# Side-chain substitutions in a minibinder against a fibroblast growth factor

A phenylalanine projects from a strand of the target, a fibroblast growth factor from the fish group Percomorphaceae, and offers its aromatic ring to the helices of a 64-residue minibinder. The surrounding site combines leucines and tyrosines with charged side chains and exposed backbone.

Target sequence: MADAEMTAELGQSADGGPPLLDYRRPTRLYCRNGGHHLQIPPDGTVRGERDERDAHIVLKLKAVDRGVVIIQGTESQRYLAMNDEGRLYSSPAVTDECFFLENLEENFYNTYRAQKYQDNNWFVGLKKNGKPKLGPRTHIGQKAVFFLPRQLEDKSD

Starting binder: GLIELLKKFVAASDSEVMSVFRQIRGEMEEHPGEELSDQAFEAVIKADNAESLKEEFRKVLALQ

Here is the predicted structure of the unmutated complex.
Amino acid sequence: MADAEMTAELGQSADGGPPLLDYRRPTRLYCRNGGHHLQIPPDGTVRGERDERDAHIVLKLKAVDRGVVIIQGTESQRYLAMNDEGRLYSSPAVTDECFFLENLEENFYNTYRAQKYQDNNWFVGLKKNGKPKLGPRTHIGQKAVFFLPRQLEDKSD
Amino acid sequence: GLIELLKKFVAASDSEVMSVFRQIRGEMEEHPGEELSDQAFEAVIKADNAESLKEEFRKVLALQ
Repeated sequence: MADAEMTAELGQSADGGPPLLDYRRPTRLYCRNGGHHLQIPPDGTVRGERDERDAHIVLKLKAVDRGVVIIQGTESQRYLAMNDEGRLYSSPAVTDECFFLENLEENFYNTYRAQKYQDNNWFVGLKKNGKPKLGPRTHIGQKAVFFLPRQLEDKSD
Repeated sequence: GLIELLKKFVAASDSEVMSVFRQIRGEMEEHPGEELSDQAFEAVIKADNAESLKEEFRKVLALQ
């Protein structure tokens, strides 16, 4: 059973290499398809947003196991999730639908796959118009499933 | 620093590119919002593979 208090060693990539990003810092996830950032607003939906000033594209990724993360909207405090139909939503609490396999792909983008439904190979994805893509409609060949993390400056000033 | 890593990536073999890229990402994360980091980010957006990313990083290096 994974414990949220586990050490920084949990941030290692799936192959035991260094973490794919600095999980201590908030980040935005830029989607290759259409240039939206992944957005987790407080209404429970998940979508893409192009406005880089939007508060709900600021995310915190937390490593919970080797190559496994949860993804939280810092403003909404909700967690990205995927249900048994492959539909993205957000949850106010961490559930077993909130765990994602994080991988760095050969094109230098990250992908995120639902861990609970990993036999289905369902990716987090955004359509070109910013709407979420259903898991059954996703595959590794699509721009829709590629995300580039872009860390934010720490606003200590 | 990031300039040295970009040069290293451009010179890297196919077996080394992913390892060097992870170092580049780490360096970019230490310098968020800086011009060179933003230029490197834009290079990754434009690229499709290792060869095209090397080309984009060469363009970034040429501005230095």

All structures and outcomes described here are computational predictions, and none has been tested experimentally.

In the starting design, binder residues F9, M18, F21, A50 and L53 gather around that phenylalanine, target F108. The binder's second helix also reaches the target's N-terminal loop, while its third lies against target Y30, L148 and R150. Each round makes one substitution in the template, the best design so far, and is judged against it.

## Round 1: F to R at position 41

With F to R at position 41, the design is predicted to bind much worse. The phenylalanine, on helix 3, rests against target Y30, L148 and R150. Arginine keeps only the contact with R150, bringing two positive charges together, and binder D38 loses its salt bridge to that residue. Repulsion probably contributes to the loss.

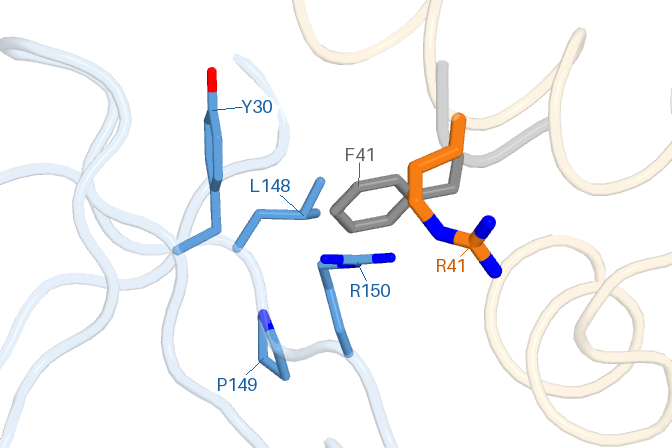
F to R at position 41, with the old side chain gray, the new one orange, and target Y30, L148, P149 and R150 blue. These views use one predicted model apiece and draw its polar contacts as dashes; the text goes by what most predictions agree on, which may be fewer bonds.

## Round 2: A to Y at position 50

Substituting A to Y at position 50 makes predicted binding much worse. Both side chains reach target F108 from helix 4, but in the variant binder R25 loses its hydrogen bond to the backbone of target L20. A rigid ring here may be hard to accommodate without shifting the binder.

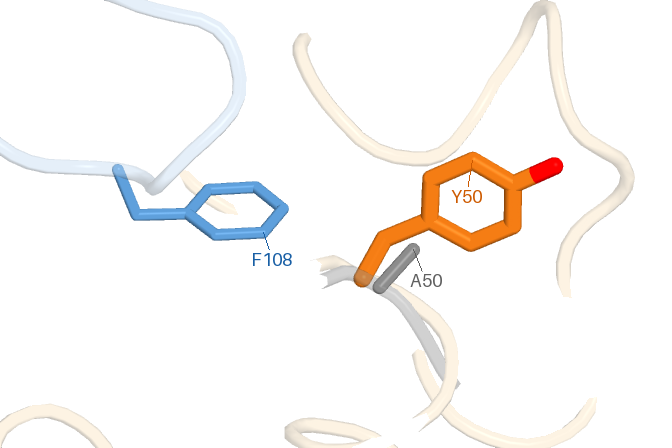
A to Y at position 50, beside target F108.

## Round 3: E to I at position 29

The variant carrying E to I at position 29 is predicted to bind worse. Glutamate, on helix 2, touches target L21 and Q151 and hydrogen-bonds to the backbone of target D22. Isoleucine lies against target L20, L21 and D22, and its backbone bonds to target R25. Neighbouring contacts also rearrange. The new packing apparently does not make up for losing a side chain that can form hydrogen bonds.

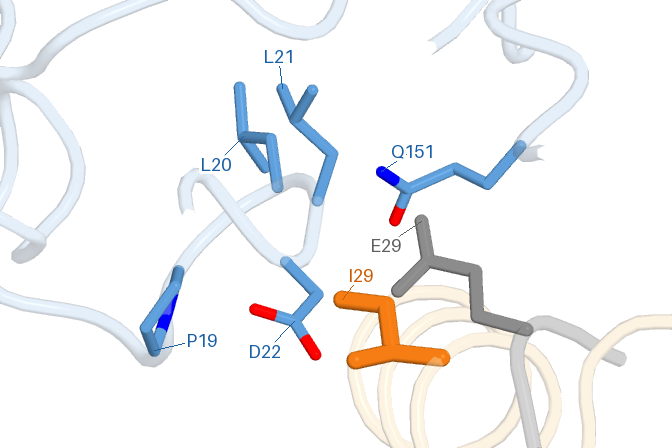
E to I at position 29, with target L20, L21, D22 and Q151.

## Round 4: D to Y at position 48

D to Y at position 48 leaves predicted binding about the same. This loop aspartate forms a salt bridge with target R32, which tyrosine only grazes. The bridge from binder R22 to target D15 also disappears, while binder P32 gains contact with target R25. Neither bridge seems decisive in this setting, and the template is retained.

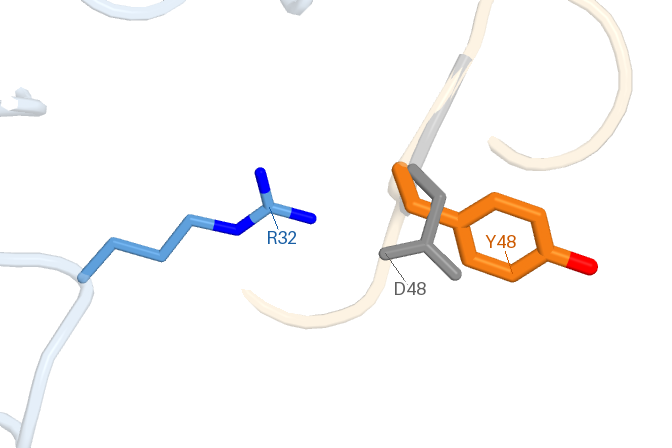
D to Y at position 48, near target R32.

## Round 5: P to Y at position 32

After P to Y at position 32, the design is predicted to bind much worse. Proline sits in the loop following helix 2, against target L152 and E153. Tyrosine instead meets target R150 and L152 and hydrogen-bonds to target R28. These contacts do not explain the decline, although proline's restricted backbone may help to shape the loop.

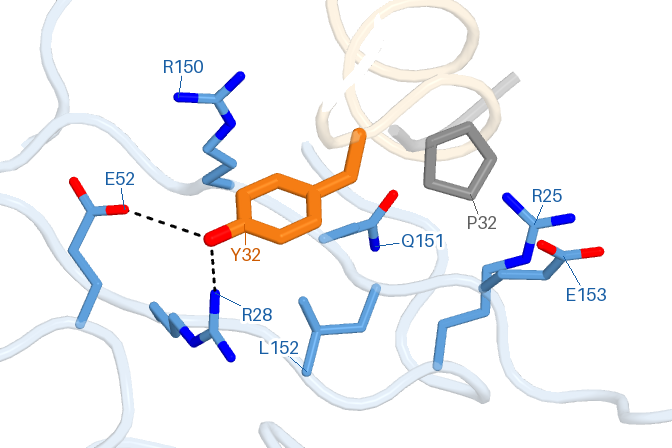
P to Y at position 32, with target R28, R150, L152 and E153.

## Round 6: E to S at position 29

E to S at position 29 gives a design that is predicted to bind better. Serine gives up glutamate's packing and its bond to the target D22 backbone, but hydrogen-bonds to target Q151 and, through its own backbone, to target R25. Isoleucine also made the latter bond, so the Q151 bond or serine's small size is the likelier advantage. This variant becomes the template.

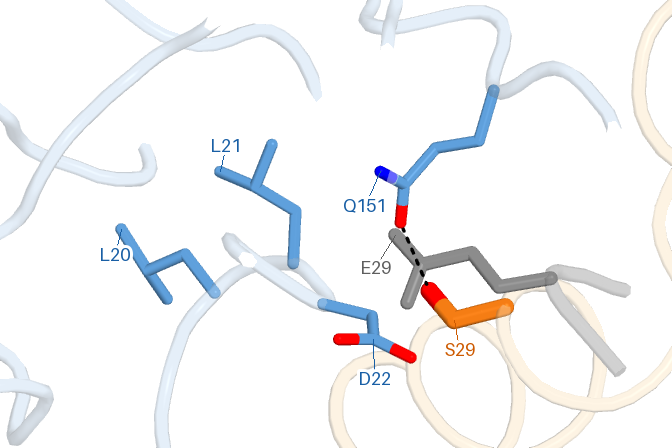
E to S at position 29, with target L20, L21, D22 and Q151.

## Round 7: F to E at position 41

With F to E at position 41, the binder is predicted to bind better. Glutamate abandons the ring's contacts with target Y30 and L148, but lies along target R150 and forms a salt bridge with it. Binder I45 gains contact with target L148 and a backbone hydrogen bond to target Y109. Taken with the arginine result, this suggests that the sign of the charge facing R150 matters. The substitution is carried forward.

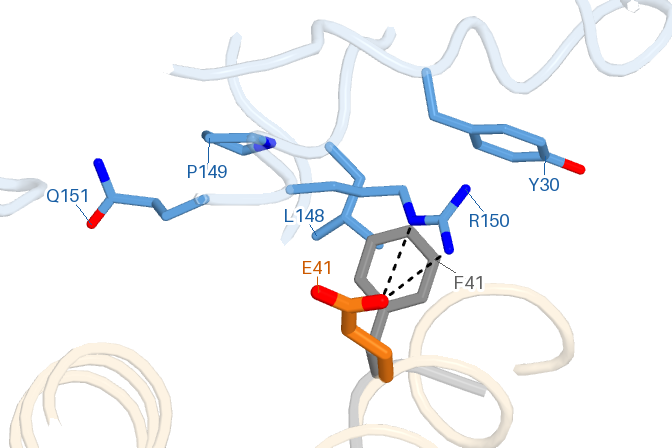
F to E at position 41, with target Y30, L148 and R150.

## Round 8: V to R at position 44

Predicted binding is much worse after V to R at position 44. Valine, on helix 3, nestles against target Y109 and L148. The variant cannot be placed reliably on the target, so its contacts are unknown. A long, charged side chain is plausibly a poor match for this nonpolar patch.

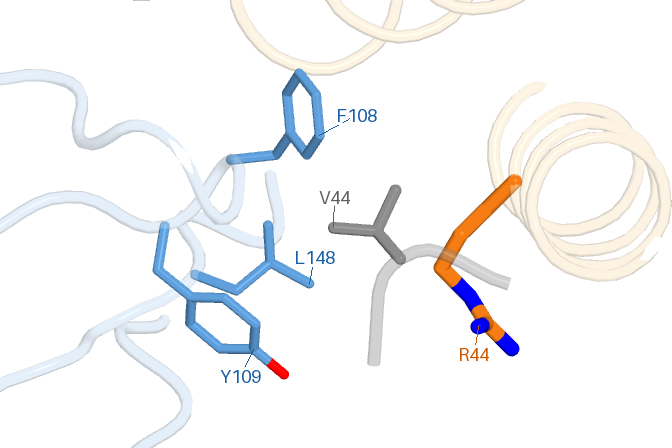
V to R at position 44, with the variant laid onto the earlier design's pose beside target F108, Y109 and L148.

## Round 9: K to A at position 8

K to A at position 8 has no clear effect on predicted binding. Neither residue makes a lasting contact with the target from this position on helix 1, which probably explains the indifference. The template keeps its lysine.

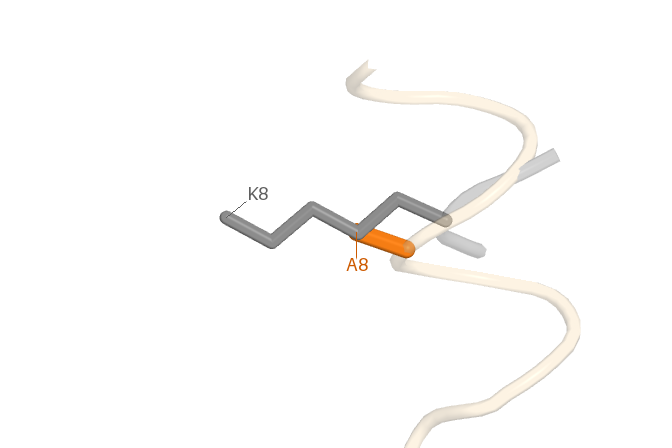
K to A at position 8, with no target residue close enough to draw.

## Round 10: S to T at position 37

The design with S to T at position 37 is predicted to bind better and becomes the template. Neither serine nor threonine consistently touches the target from this part of helix 3, so the contacts offer no explanation. The added methyl group might act indirectly, through the binder's own structure.

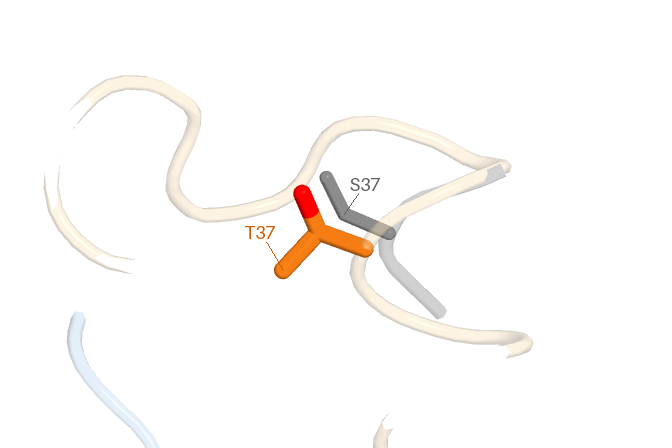
S to T at position 37, with no target residue within drawing range.

## Round 11: F to A at position 21

F to A at position 21 yields a variant predicted to bind worse. From helix 2, phenylalanine covers target L104 and F108, whereas alanine reaches only F108. Binder F9 and M18 also lose touch with F108, although binder I24 gains it. The large ring appears to help hold this hydrophobic cluster together.

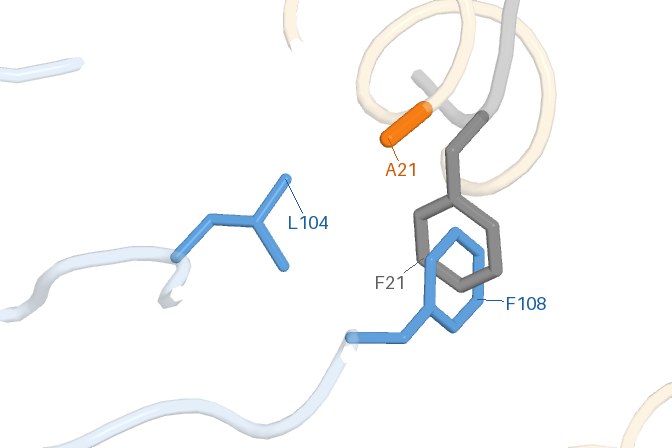
F to A at position 21, against target L104 and F108.

## Round 12: V to M at position 44

With V to M at position 44, the design is predicted to bind about as well as the template, which stays in place. Methionine keeps valine's contact with target L148 but not with Y109. Binder R25 exchanges its hydrogen bonds to target L20, F108 and N110 for bonding to the target P149 backbone, and binder V17 reaches target F108. These changes may roughly cancel.

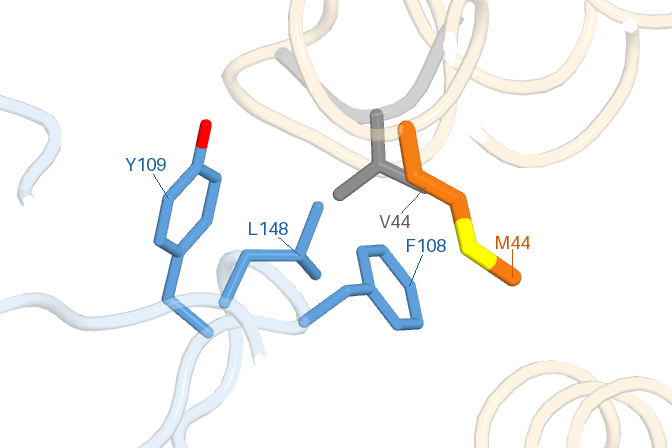
V to M at position 44, with target F108, Y109 and L148.

## Round 13: R to G at position 22

Substituting R to G at position 22 worsens predicted binding. Arginine hydrogen-bonds to target S13 and pairs with the charge of target D15, while glycine merely brushes target P19. The cost may reflect both the lost hold on the target's loop and glycine's tendency to destabilize a helix, here helix 2.

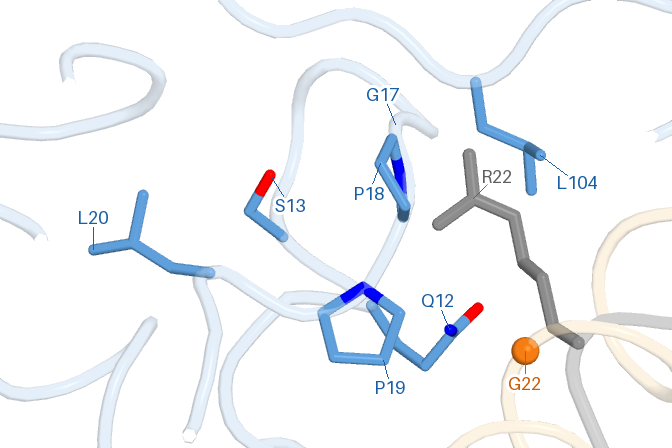
R to G at position 22, with target S13, P18, P19 and L104.

## Round 14: N to W at position 49

The variant with N to W at position 49 is predicted to bind much worse. The loop asparagine has only a glancing contact with target F108. Tryptophan finds no stable partner, and the binder sits differently on the target. A bulky residue in this loop may be incompatible with the original arrangement.

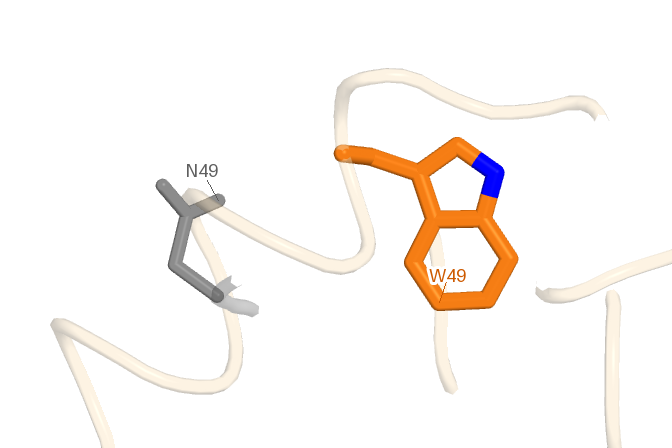
N to W at position 49, with the old binder laid onto the new pose and no target residue near enough to draw.

## Round 15: E to A at position 30

Predicted binding is essentially unchanged by E to A at position 30. In the starting design this helix 2 glutamate lay near the like charge of target D22, but in the current template it only skims target R25, as does alanine. The position seems peripheral, and the substitution is not kept.

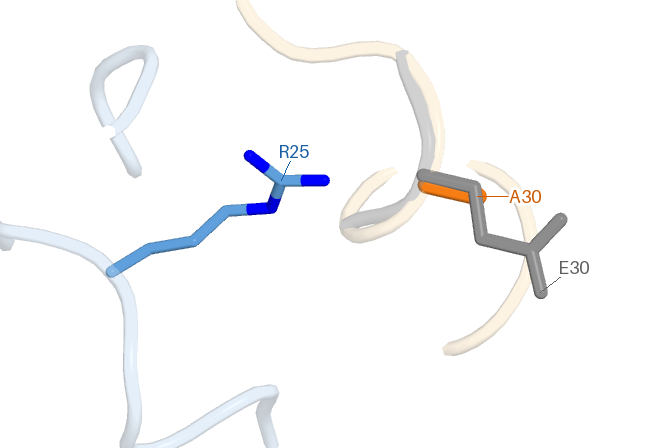
E to A at position 30, near target R25.

## Round 16: A to R at position 50

A to R at position 50 is predicted to make little difference to binding. Arginine preserves the contact with target F108, though the backbones of binder I45 and A47 lose their hydrogen bonds to target Y109 and R32, respectively. Size alone thus seems not to explain the tyrosine result. A flexible chain may adapt where a ring cannot, although the templates also differ. Alanine remains.

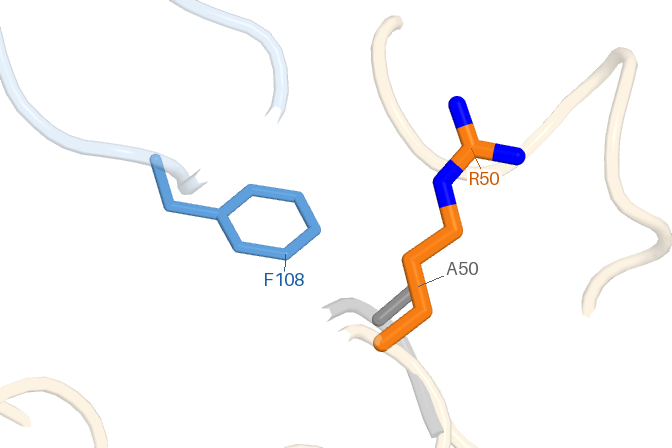
A to R at position 50, beside target F108.

## Round 17: A to W at position 47

After A to W at position 47, the design is predicted to bind much worse. The backbone of this loop alanine hydrogen-bonds to target R32. Tryptophan loses that bond and makes no persistent contact, while binder D48 settles against target R32 and N107. Since the same bond vanished harmlessly in round 16, distortion of the loop is a more plausible cause.

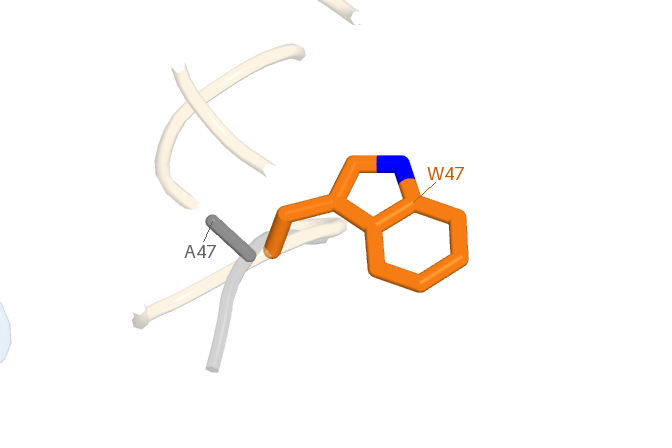
A to W at position 47, with no target residue close enough to show.

## Round 18: V to I at position 44

V to I at position 44 leaves the design predicted to bind about equally well, and valine is retained. Like methionine, isoleucine touches target L148 but loses target Y109. The position appears to accept several aliphatic shapes, with no benefit from extra bulk.

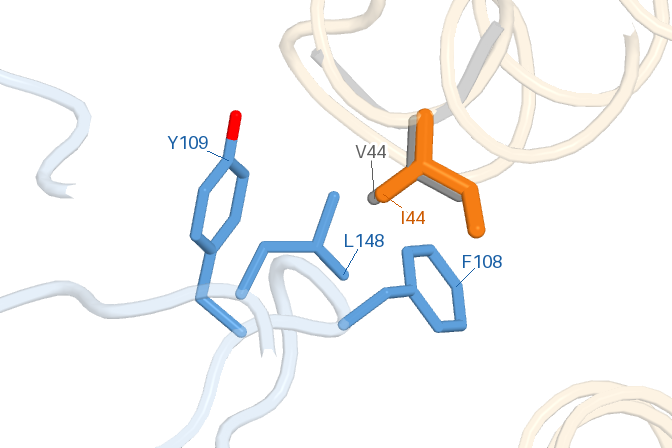
V to I at position 44, with target F108, Y109 and L148.

## The resulting design and what the target favors

The best design is the template from round 10, combining E to S at position 29, S to T at position 37 and F to E at position 41. It is predicted to bind much better than the starting design, and its interface is modelled with confidence.

Final binder: GLIELLKKFVAASDSEVMSVFRQIRGEMSEHPGEELTDQAEEAVIKADNAESLKEEFRKVLALQ

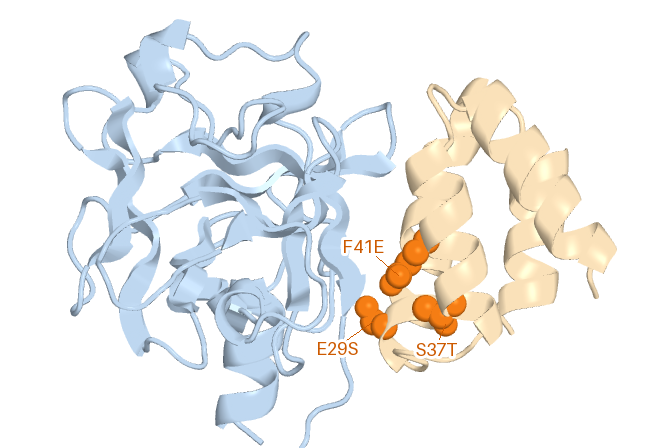
The final complex, with the target pale blue, the binder pale orange and the side chains that differ from the start as orange spheres.

The predictions favor a hydrophobic cluster around target F108, supplied by binder F9, M18, F21, A50 and L53, with a large ring at position 21 that also covers target L104. Binder V44 and I45 occupy a second nonpolar patch at target Y30, Y109 and L148. Valine, isoleucine and methionine all serve at position 44.

Around these patches, the favored contacts are polar: an acid at binder position 41 facing target R150, a small hydrogen-bonding residue at 29 facing target Q151, and arginine at 22 reaching target S13 and D15. Binder R25, never substituted, bonds to target N110 and the target backbone. Proline at binder position 32 and threonine at 37 are also preferred, for reasons the contacts do not establish.

In the binder, the predictions argue against arginine at 41 or 44, isoleucine at 29, stripping the side chains from 21 or 22, and placing large aromatic residues at 32, 47, 49 or 50.